Biochemist: The target is a putative ML domain protein from Rhipicephalinae: MYAELFYICLARLLLVGAWTQRPVIKECSELQTFRVSNIIITDASISQLTTARFTLTLTKPLGNKPKLKLTLRKKSGIKVPCLLGYGSCTYKLCEGTTKQEQALARMWGNRCPVPAFEETPVIQFPMLPAMQMIIGIAPTKFTMRFEVTNGNITVGCQSFKVEIRRGKQKLVGGMQEKAVGLEE

The starting minibinder is: MTDHQRYMIEKYAELIYEIYELEGDDLEDMIRKIAKYFHRLYGDLDYDEIVRELRKFVEEFKEEREQ

Here is the predicted structure of the unmutated complex.
């Protein structure tokens, strides 16, 4: 136990070489009232804690039942389904009832209008091995598209590719999070 | 149920439990949503059969993690 805690603390102090990608963004709408930019994704590897940092910019308030539509496509072209609020899902930006919708809209209290803003959120999520059943067996790539609508008007659309690598072979030998039962 | 189908159900049960640990969502609700997905995917399996198998693996995974 103490040796495992020591390695965890030491790894954080050393900032062990994380794998970082900076996807190239393609715009897919005429209006860019909503934009995603400066995407940095760290450790998009199976069994790792993936970090995504990006800048969200909204230049005008949105008040007409605005929604965020995510579309994820495998390199084969097959659309990843929306399962348990993850994948190719559509999220209400106001008055959403799911955890994902409420977390997304926390900054404006989950109420319309969504104010104009510029924020640089950091999102962390574990890249679970079981996700390979959904996104494809690593190593793989998928295309992600963010589309924001305000009523029937698309006010922003950006697309980019994300690479997913295989994770480290073994957690138990140098365990993290940890201890014997954690990966299990 | 084939060995492949059982393996896939087992892996999604693991995903269900890990999301539960992360977010605290209703386990039964997640089981039923995933079962609906598998019922569409596997036309030869009954919905209730899928639910029972998912629930079984979720409970097994839960017990393993609590040791």
């Amino acid at each position: 136990m103490y040796a495992e805690l020591f390695y965890i603390c030491l790894a954080r102090l050393l900032l062990v070489g994380a794998w970082t990608q900076r996807p190239v963004i393609k715009e897919c709408s005429e209006l860019q009232t909503f934009r995603v930019s400066n995407i940095i994704i760290t450790d998009a590897s199976i069994s790792q804690l993936t970090t995504a940092r990006f800048t969200l910019t909204l230049t005008k308030p949105l008040g007409n039942k605005p929604k965020l539509k995510l579309t994820l496509r495998k390199k084969s072209g097959i659309k990843v389904p929306c399962l348990l609020g993850y994948g190719s899902c559509t999220y209400k930006l106001c008055e959403g009832t799911t955890k994902q919708e409420q977390a997304l809209a926390r900054m404006w209290g989950n109420r319309c209008p969504v104010p104009a803003f510029e924020e640089t959120p950091v999102i962390q999520f574990p890249m679970l091995p079981a996700m390979q059943m959904i996104i494809g067996i690593a190593p793989t790539k998928f295309t992600m598209r963010f589309e924001v609508t305000n009523g029937n008007i698309t006010v922003g659309c950006q697309s980019f590719k994300v690479e997913i690598r295989r994770g480290k072979q073994k957690l138990v030998g140098g365990m993290q999070e940890k201890a014997v039962g954690l990966e299990e | 149920m084939t060995d492949h189908q059982r393996y896939m159900i087992e892996k999604y049960a693991e995903l269900i439990y890990e999301i539960y640990e992360l977010e605290g969502d209703d386990l039964e609700d997640m089981i039923r949503k995933i079962a609906k997905y598998f019922h569409r995917l596997y036309g030869d399996l009954d919905y209730d059969e899928i639910v029972r198998e998912l629930r079984k693996f979720v409970e097994e995974f839960k017990e393993e993690r609590e040791q």

Structural biologist: All structures and binding changes here come from a computational model's assessment of predicted interfaces, not from measurement.

Biochemist: What happens with the binder mutations E23W, Y37F and F61Y?

Structural biologist: E23 hydrogen-bonds to target Y86 and K99, Y37 rests on target L83, and F61 has no lasting target contact. The variant underperforms in silico, so the start remains the working design. It cannot be placed reliably on the target, leaving the cause open.

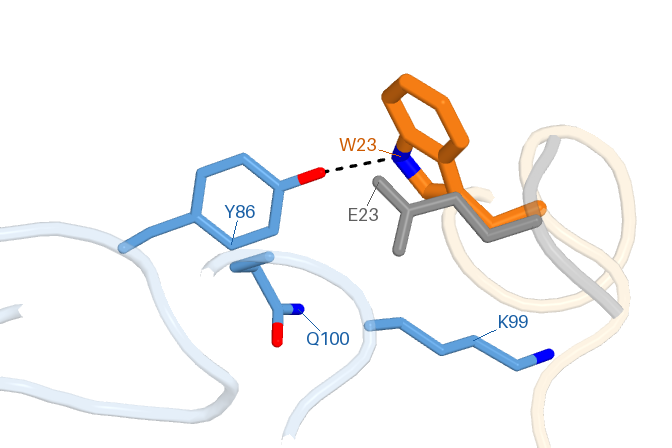
E23W near target Y86, K99 and Q100, with the old side chain gray, the new one orange and target residues blue. In every panel, a dashed line is a polar contact in that particular model; the text counts only contacts that most of the models share.

Biochemist: What about L15Q with E23R?

Structural biologist: L15 lies against target A130 and I134, while E23 bonds to target Y86 and K99. The pair is predicted to be harmful and is dropped. No dependable binding mode emerges, but polar glutamine may suit that greasy patch poorly.

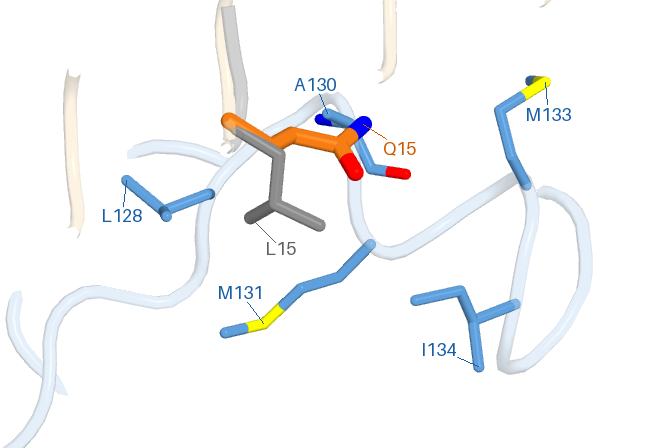
L15Q overlaid on the earlier pose, near target A130 and I134.

Biochemist: And M30S with R65Y?

Structural biologist: M30, in the second helix, touches target L84; R65, in the third, has no regular target partner. The prediction is essentially unchanged, so neither is kept. Serine still reaches target L84, suggesting that methionine's length is dispensable.

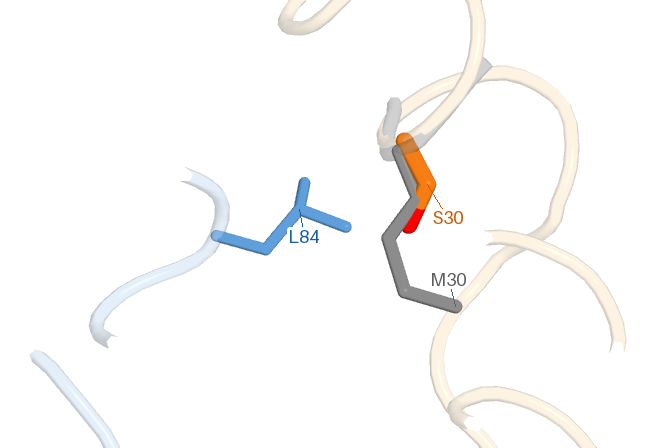
M30S beside target L84.

Biochemist: How do M8L, E23M and D25L fare?

Structural biologist: M8 touches target M133, E23 bonds to target Y86 and K99, and loop residue D25 forms a salt bridge with that lysine. This step scores below the working design and is discarded. Its placement is too uncertain to show which mutation matters.

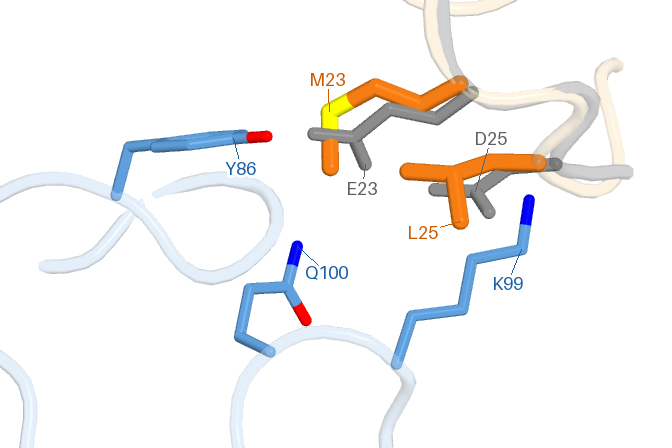
E23M and D25L overlaid on the earlier pose, near target Y86, K99 and Q100.

Biochemist: What do Y12F, E18Q and L22Y do?

Structural biologist: All lie in the first helix. Y12 contacts target L83, M133 and I134 and hydrogen-bonds to the M133 backbone; E18 meets target L128, and L22 target P126. Predicted affinity increases, and this becomes the working design. F12 keeps target L83 and I134, Y22 stays on target P126, and Q18 adds a hydrogen bond to the target's A130 backbone. A neutral amide may suit this nonpolar stretch better than a charge, though its contribution is not isolated.

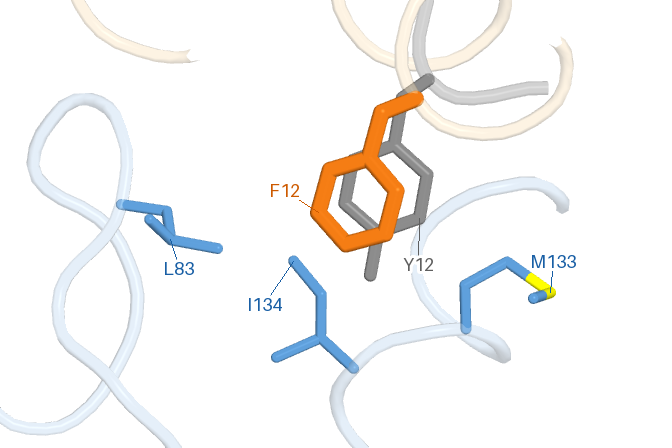
Y12F among target L83, M133 and I134.

Biochemist: From there, what about Y22I and I34M?

Structural biologist: Y22 leans on target P126, and I34 on target L83 and L84. The result is a predicted loss, so both are set aside. The replacements keep those partners and binder Y37 gains target P81, but Q18 loses its hydrogen bond. The altered shapes may disturb the fit nearby.

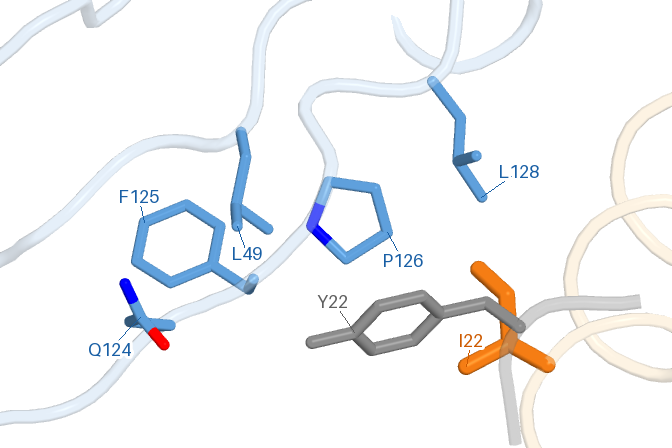
Y22I near target F125, P126 and L128.

Biochemist: What if M30S comes with D44E?

Structural biologist: M30 touches target L84, while D44, in a loop, makes no persistent target contact. The pair outperforms the working design in silico and is adopted. S30 retains target L84, binder E23 settles against target Y86, and binder Y37 reaches target P81. A subtle repacking may explain it, but M30S appeared earlier in a neutral step, so serine cannot take the credit alone.

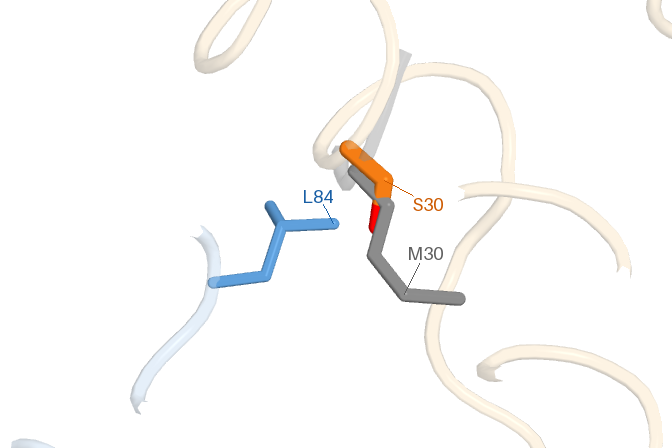
M30S next to target L84.

Biochemist: And I19L with E23M?

Structural biologist: I19 contacts target L84 and Y86. E23 touches and hydrogen-bonds to that tyrosine and now forms a salt bridge with target K99. This is a predicted gain, and both carry forward. The binder shifts: L19 keeps its partners, while M23 spreads across target Y86, F125 and P126 and bonds through its backbone to K99. Binder L15 gains target L84, Y22 moves from target P126 to L128, and Y37 leaves target P81. Flexible methionine plausibly fits among those rings, although E23M also belonged to an earlier losing combination.

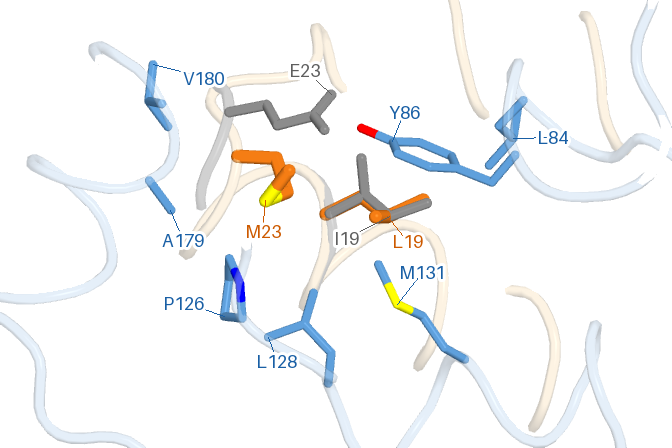
E23M and I19L near target L84, Y86 and P126, with the old binder overlaid on the new pose.

Biochemist: How about E21Q, M23R and I34F?

Structural biologist: E21 has no consistent target contact, M23 covers target Y86, F125 and P126, and I34 meets target L84. Predicted affinity decreases sharply, and the working design stands. With no trustworthy placement, I can only suspect the charge at 23 or the bulk at 34.

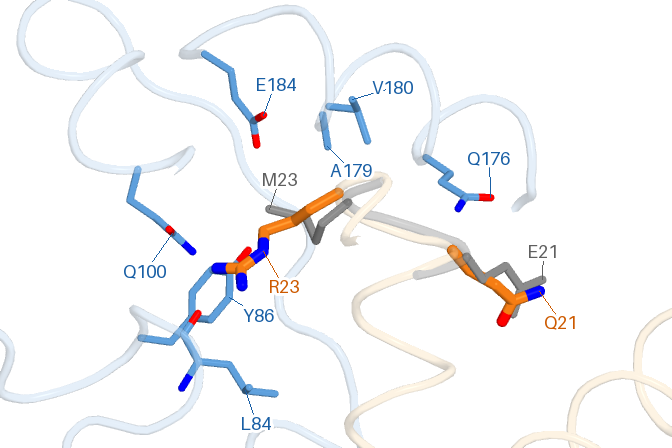
M23R and E21Q overlaid on the earlier pose, near target L84, Y86 and Q100.

Biochemist: What follows from E14Q and L15A?

Structural biologist: E14 only grazes target A130, whereas L15 nestles among target L84, A130, M131 and I134. The variant scores far below the working design and is dropped. A15 reaches only target A130, Q14 holds no contact, and binder M23 loses target Y86. Shortening the leucine probably leaves a hydrophobic gap.

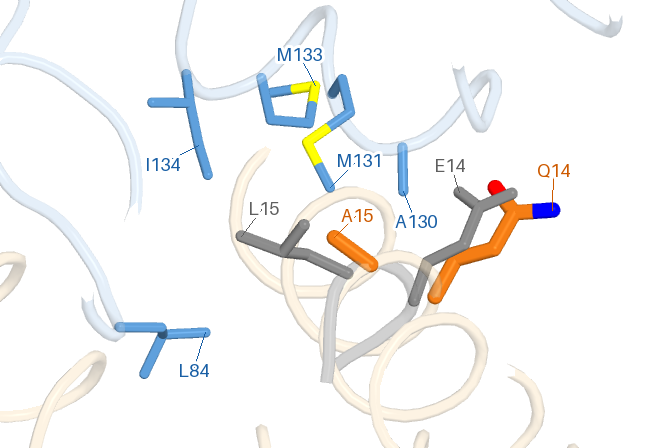
L15A and E14Q near target L84, A130, M131 and I134.

Biochemist: And Q18E with D25G?

Structural biologist: Q18 hydrogen-bonds to the target's A130 backbone, and D25 pairs with target K99. There is a large predicted loss, so neither stays. Both interactions vanish, with E18 merely brushing target L128 and A130. The binder shifts, bringing M8 onto target M133 and Y22 onto target P126, while L15 loses target L84 and M23 loses target P126. Glutamate cannot donate a hydrogen bond as glutamine can, and glycine may loosen the loop; either could contribute.

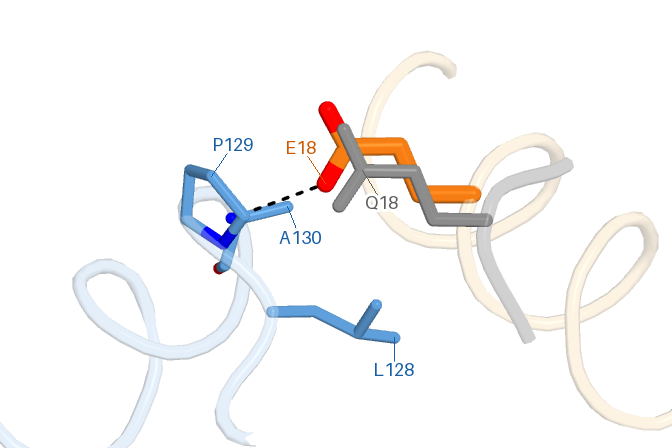
Q18E beside target L128, P129 and A130.

Biochemist: What about I34L and R65E?

Structural biologist: I34 sits on target L84, and R65 has no stable target contact. The pair is predicted to be very harmful and is discarded. L34 still touches the same leucine and E65 gains no partner, so the contacts do not explain it.

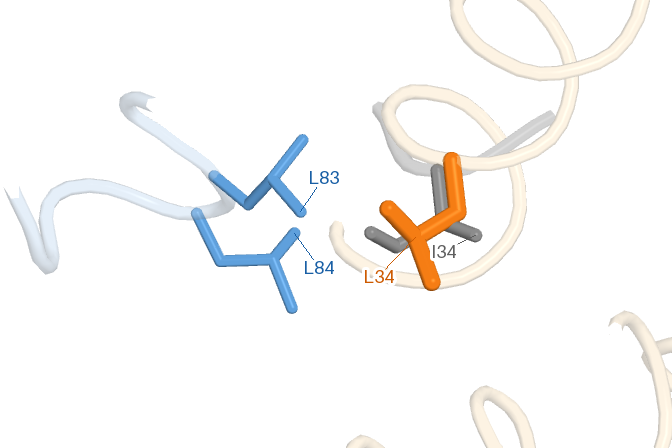
I34L beside target L83 and L84.

Biochemist: How do K11R and D25L fare?

Structural biologist: K11 lies against target M133, and D25 makes the salt bridge with target K99. This step scores above the working design and replaces it. R11 keeps target M133, while L25 rests against K99, perhaps using the lysine's hydrocarbon stem. The salt bridge seems dispensable here, but D25L also appeared in an earlier losing set, so R11 or the surrounding sequence may matter.

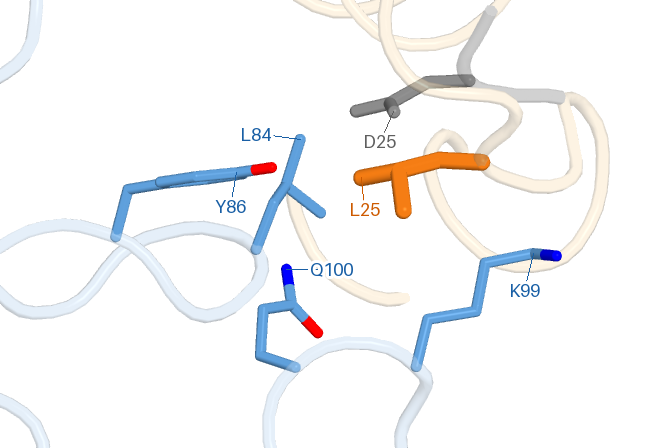
D25L near target Y86, K99 and Q100.

Biochemist: What do L15I, L19R and S30N do?

Structural biologist: L15 contacts target A130 and I134, L19 target L84 and Y86, and S30 target L84. The variant underperforms badly in silico and is not kept. Its position on the target is unresolved; one possibility is that arginine brings a charge into the hydrophobic center.

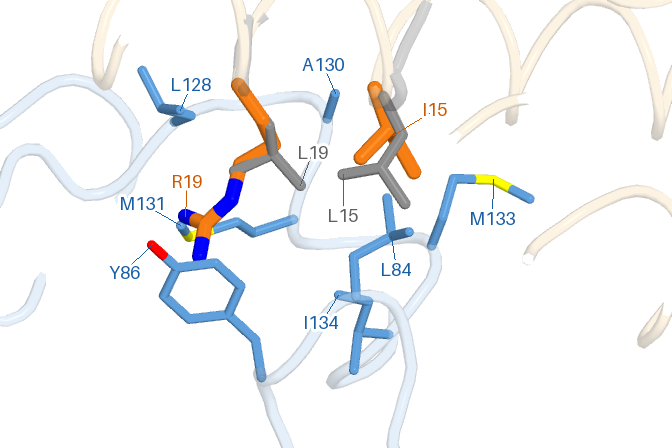
L15I and L19R overlaid on the earlier pose, near target L84, Y86, A130 and I134.

Biochemist: And Q18I, I34Y and Y37P?

Structural biologist: Q18 bonds to target A130, I34 covers target L83 and L84, and Y37 touches target L83. Predicted affinity decreases steeply, so none is retained. No reliable complex emerges. Isoleucine's side chain cannot hydrogen-bond, tyrosine may crowd the leucines, and proline may break the second helix.

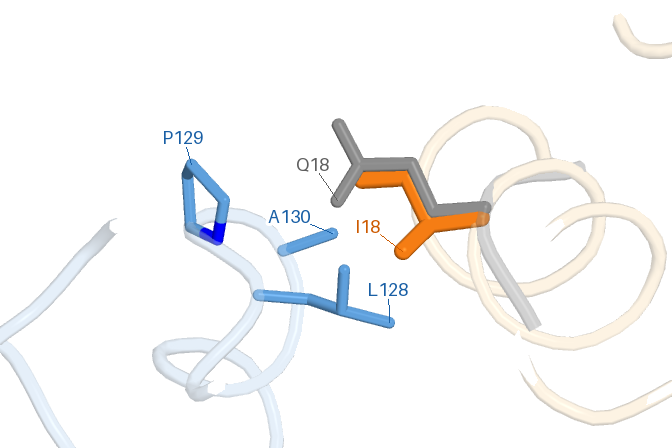
Q18I overlaid on the earlier pose, near target L128, P129 and A130.

Biochemist: What happens with F12Y and M23I?

Structural biologist: F12 now rests on target M133, and M23 on target P126. The pair brings a large predicted loss and is dropped. Y12 adds target L83, I23 trades target P126 for Y86, and binder Q18 no longer nestles against target A130. Branched isoleucine may lack methionine's reach, though the restored hydroxyl could also matter.

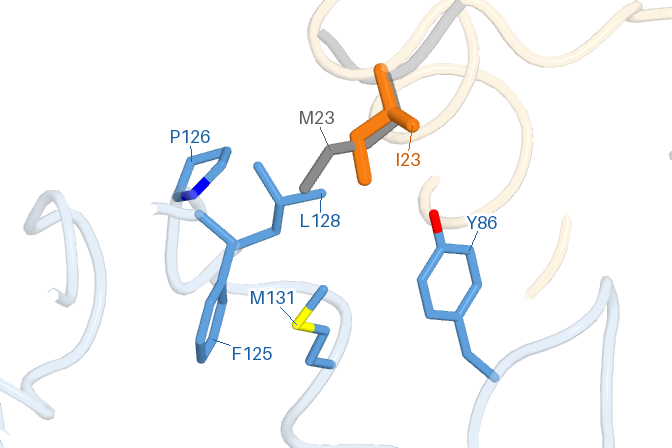
M23I among target Y86, F125 and P126.

Biochemist: And E64A with R65Y?

Structural biologist: Both sit in the third helix without lasting target contacts. The pair is predicted to be harmless but brings no advantage, so the working design stays. Neither replacement engages the target, which probably explains it.

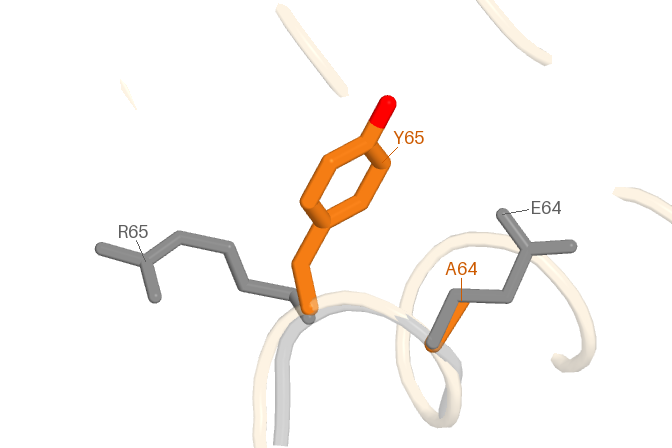
R65Y and E64A, with the old binder overlaid on the new pose and no target residue close enough to draw.

Biochemist: Which design is best overall?

Structural biologist: The one carrying K11R, Y12F, E18Q, I19L, L22Y, E23M, D25L, M30S and D44E. It scores far above the start, with a confidently predicted interface: MTDHQRYMIERFAELIYQLYEYMGLDLEDSIRKIAKYFHRLYGELDYDEIVRELRKFVEEFKEEREQ

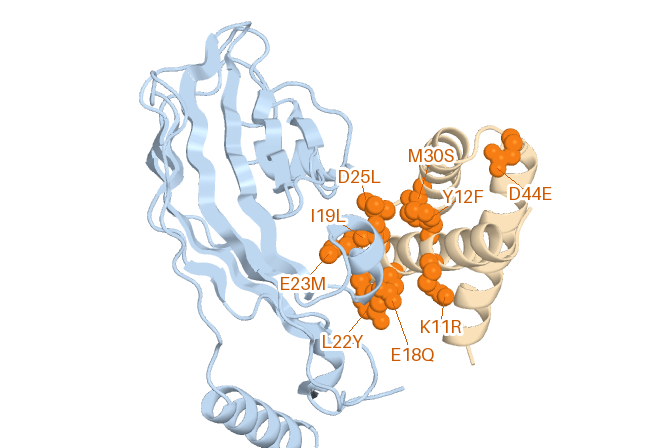
The final complex, with the target pale blue, the binder pale orange and side chains that differ from the start as orange spheres.

Biochemist: What does this target want from a binder?

Structural biologist: The predictions favor a largely hydrophobic face on the first two helices. Binder L15 covers target A130 and I134, L19 meets target L84 and Y86, and flexible M23 reaches target P126. Aromatics at 12 and 22 rest on target M133 and L128, while the Q18 amide bonds to the target's A130 backbone. Binder I34 and Y37 cover the target's L83 and L84 loop, where a small serine suffices at 30. At the edges, R11 lies on target M133 and L25 on target K99.

The predictions disfavor a small or polar residue at 15, arginine at 19 or 23, and giving up glutamine at 18. Every variant replacing I34 also scores lower. Because the mutations come in groups, each of these preferences remains an inference.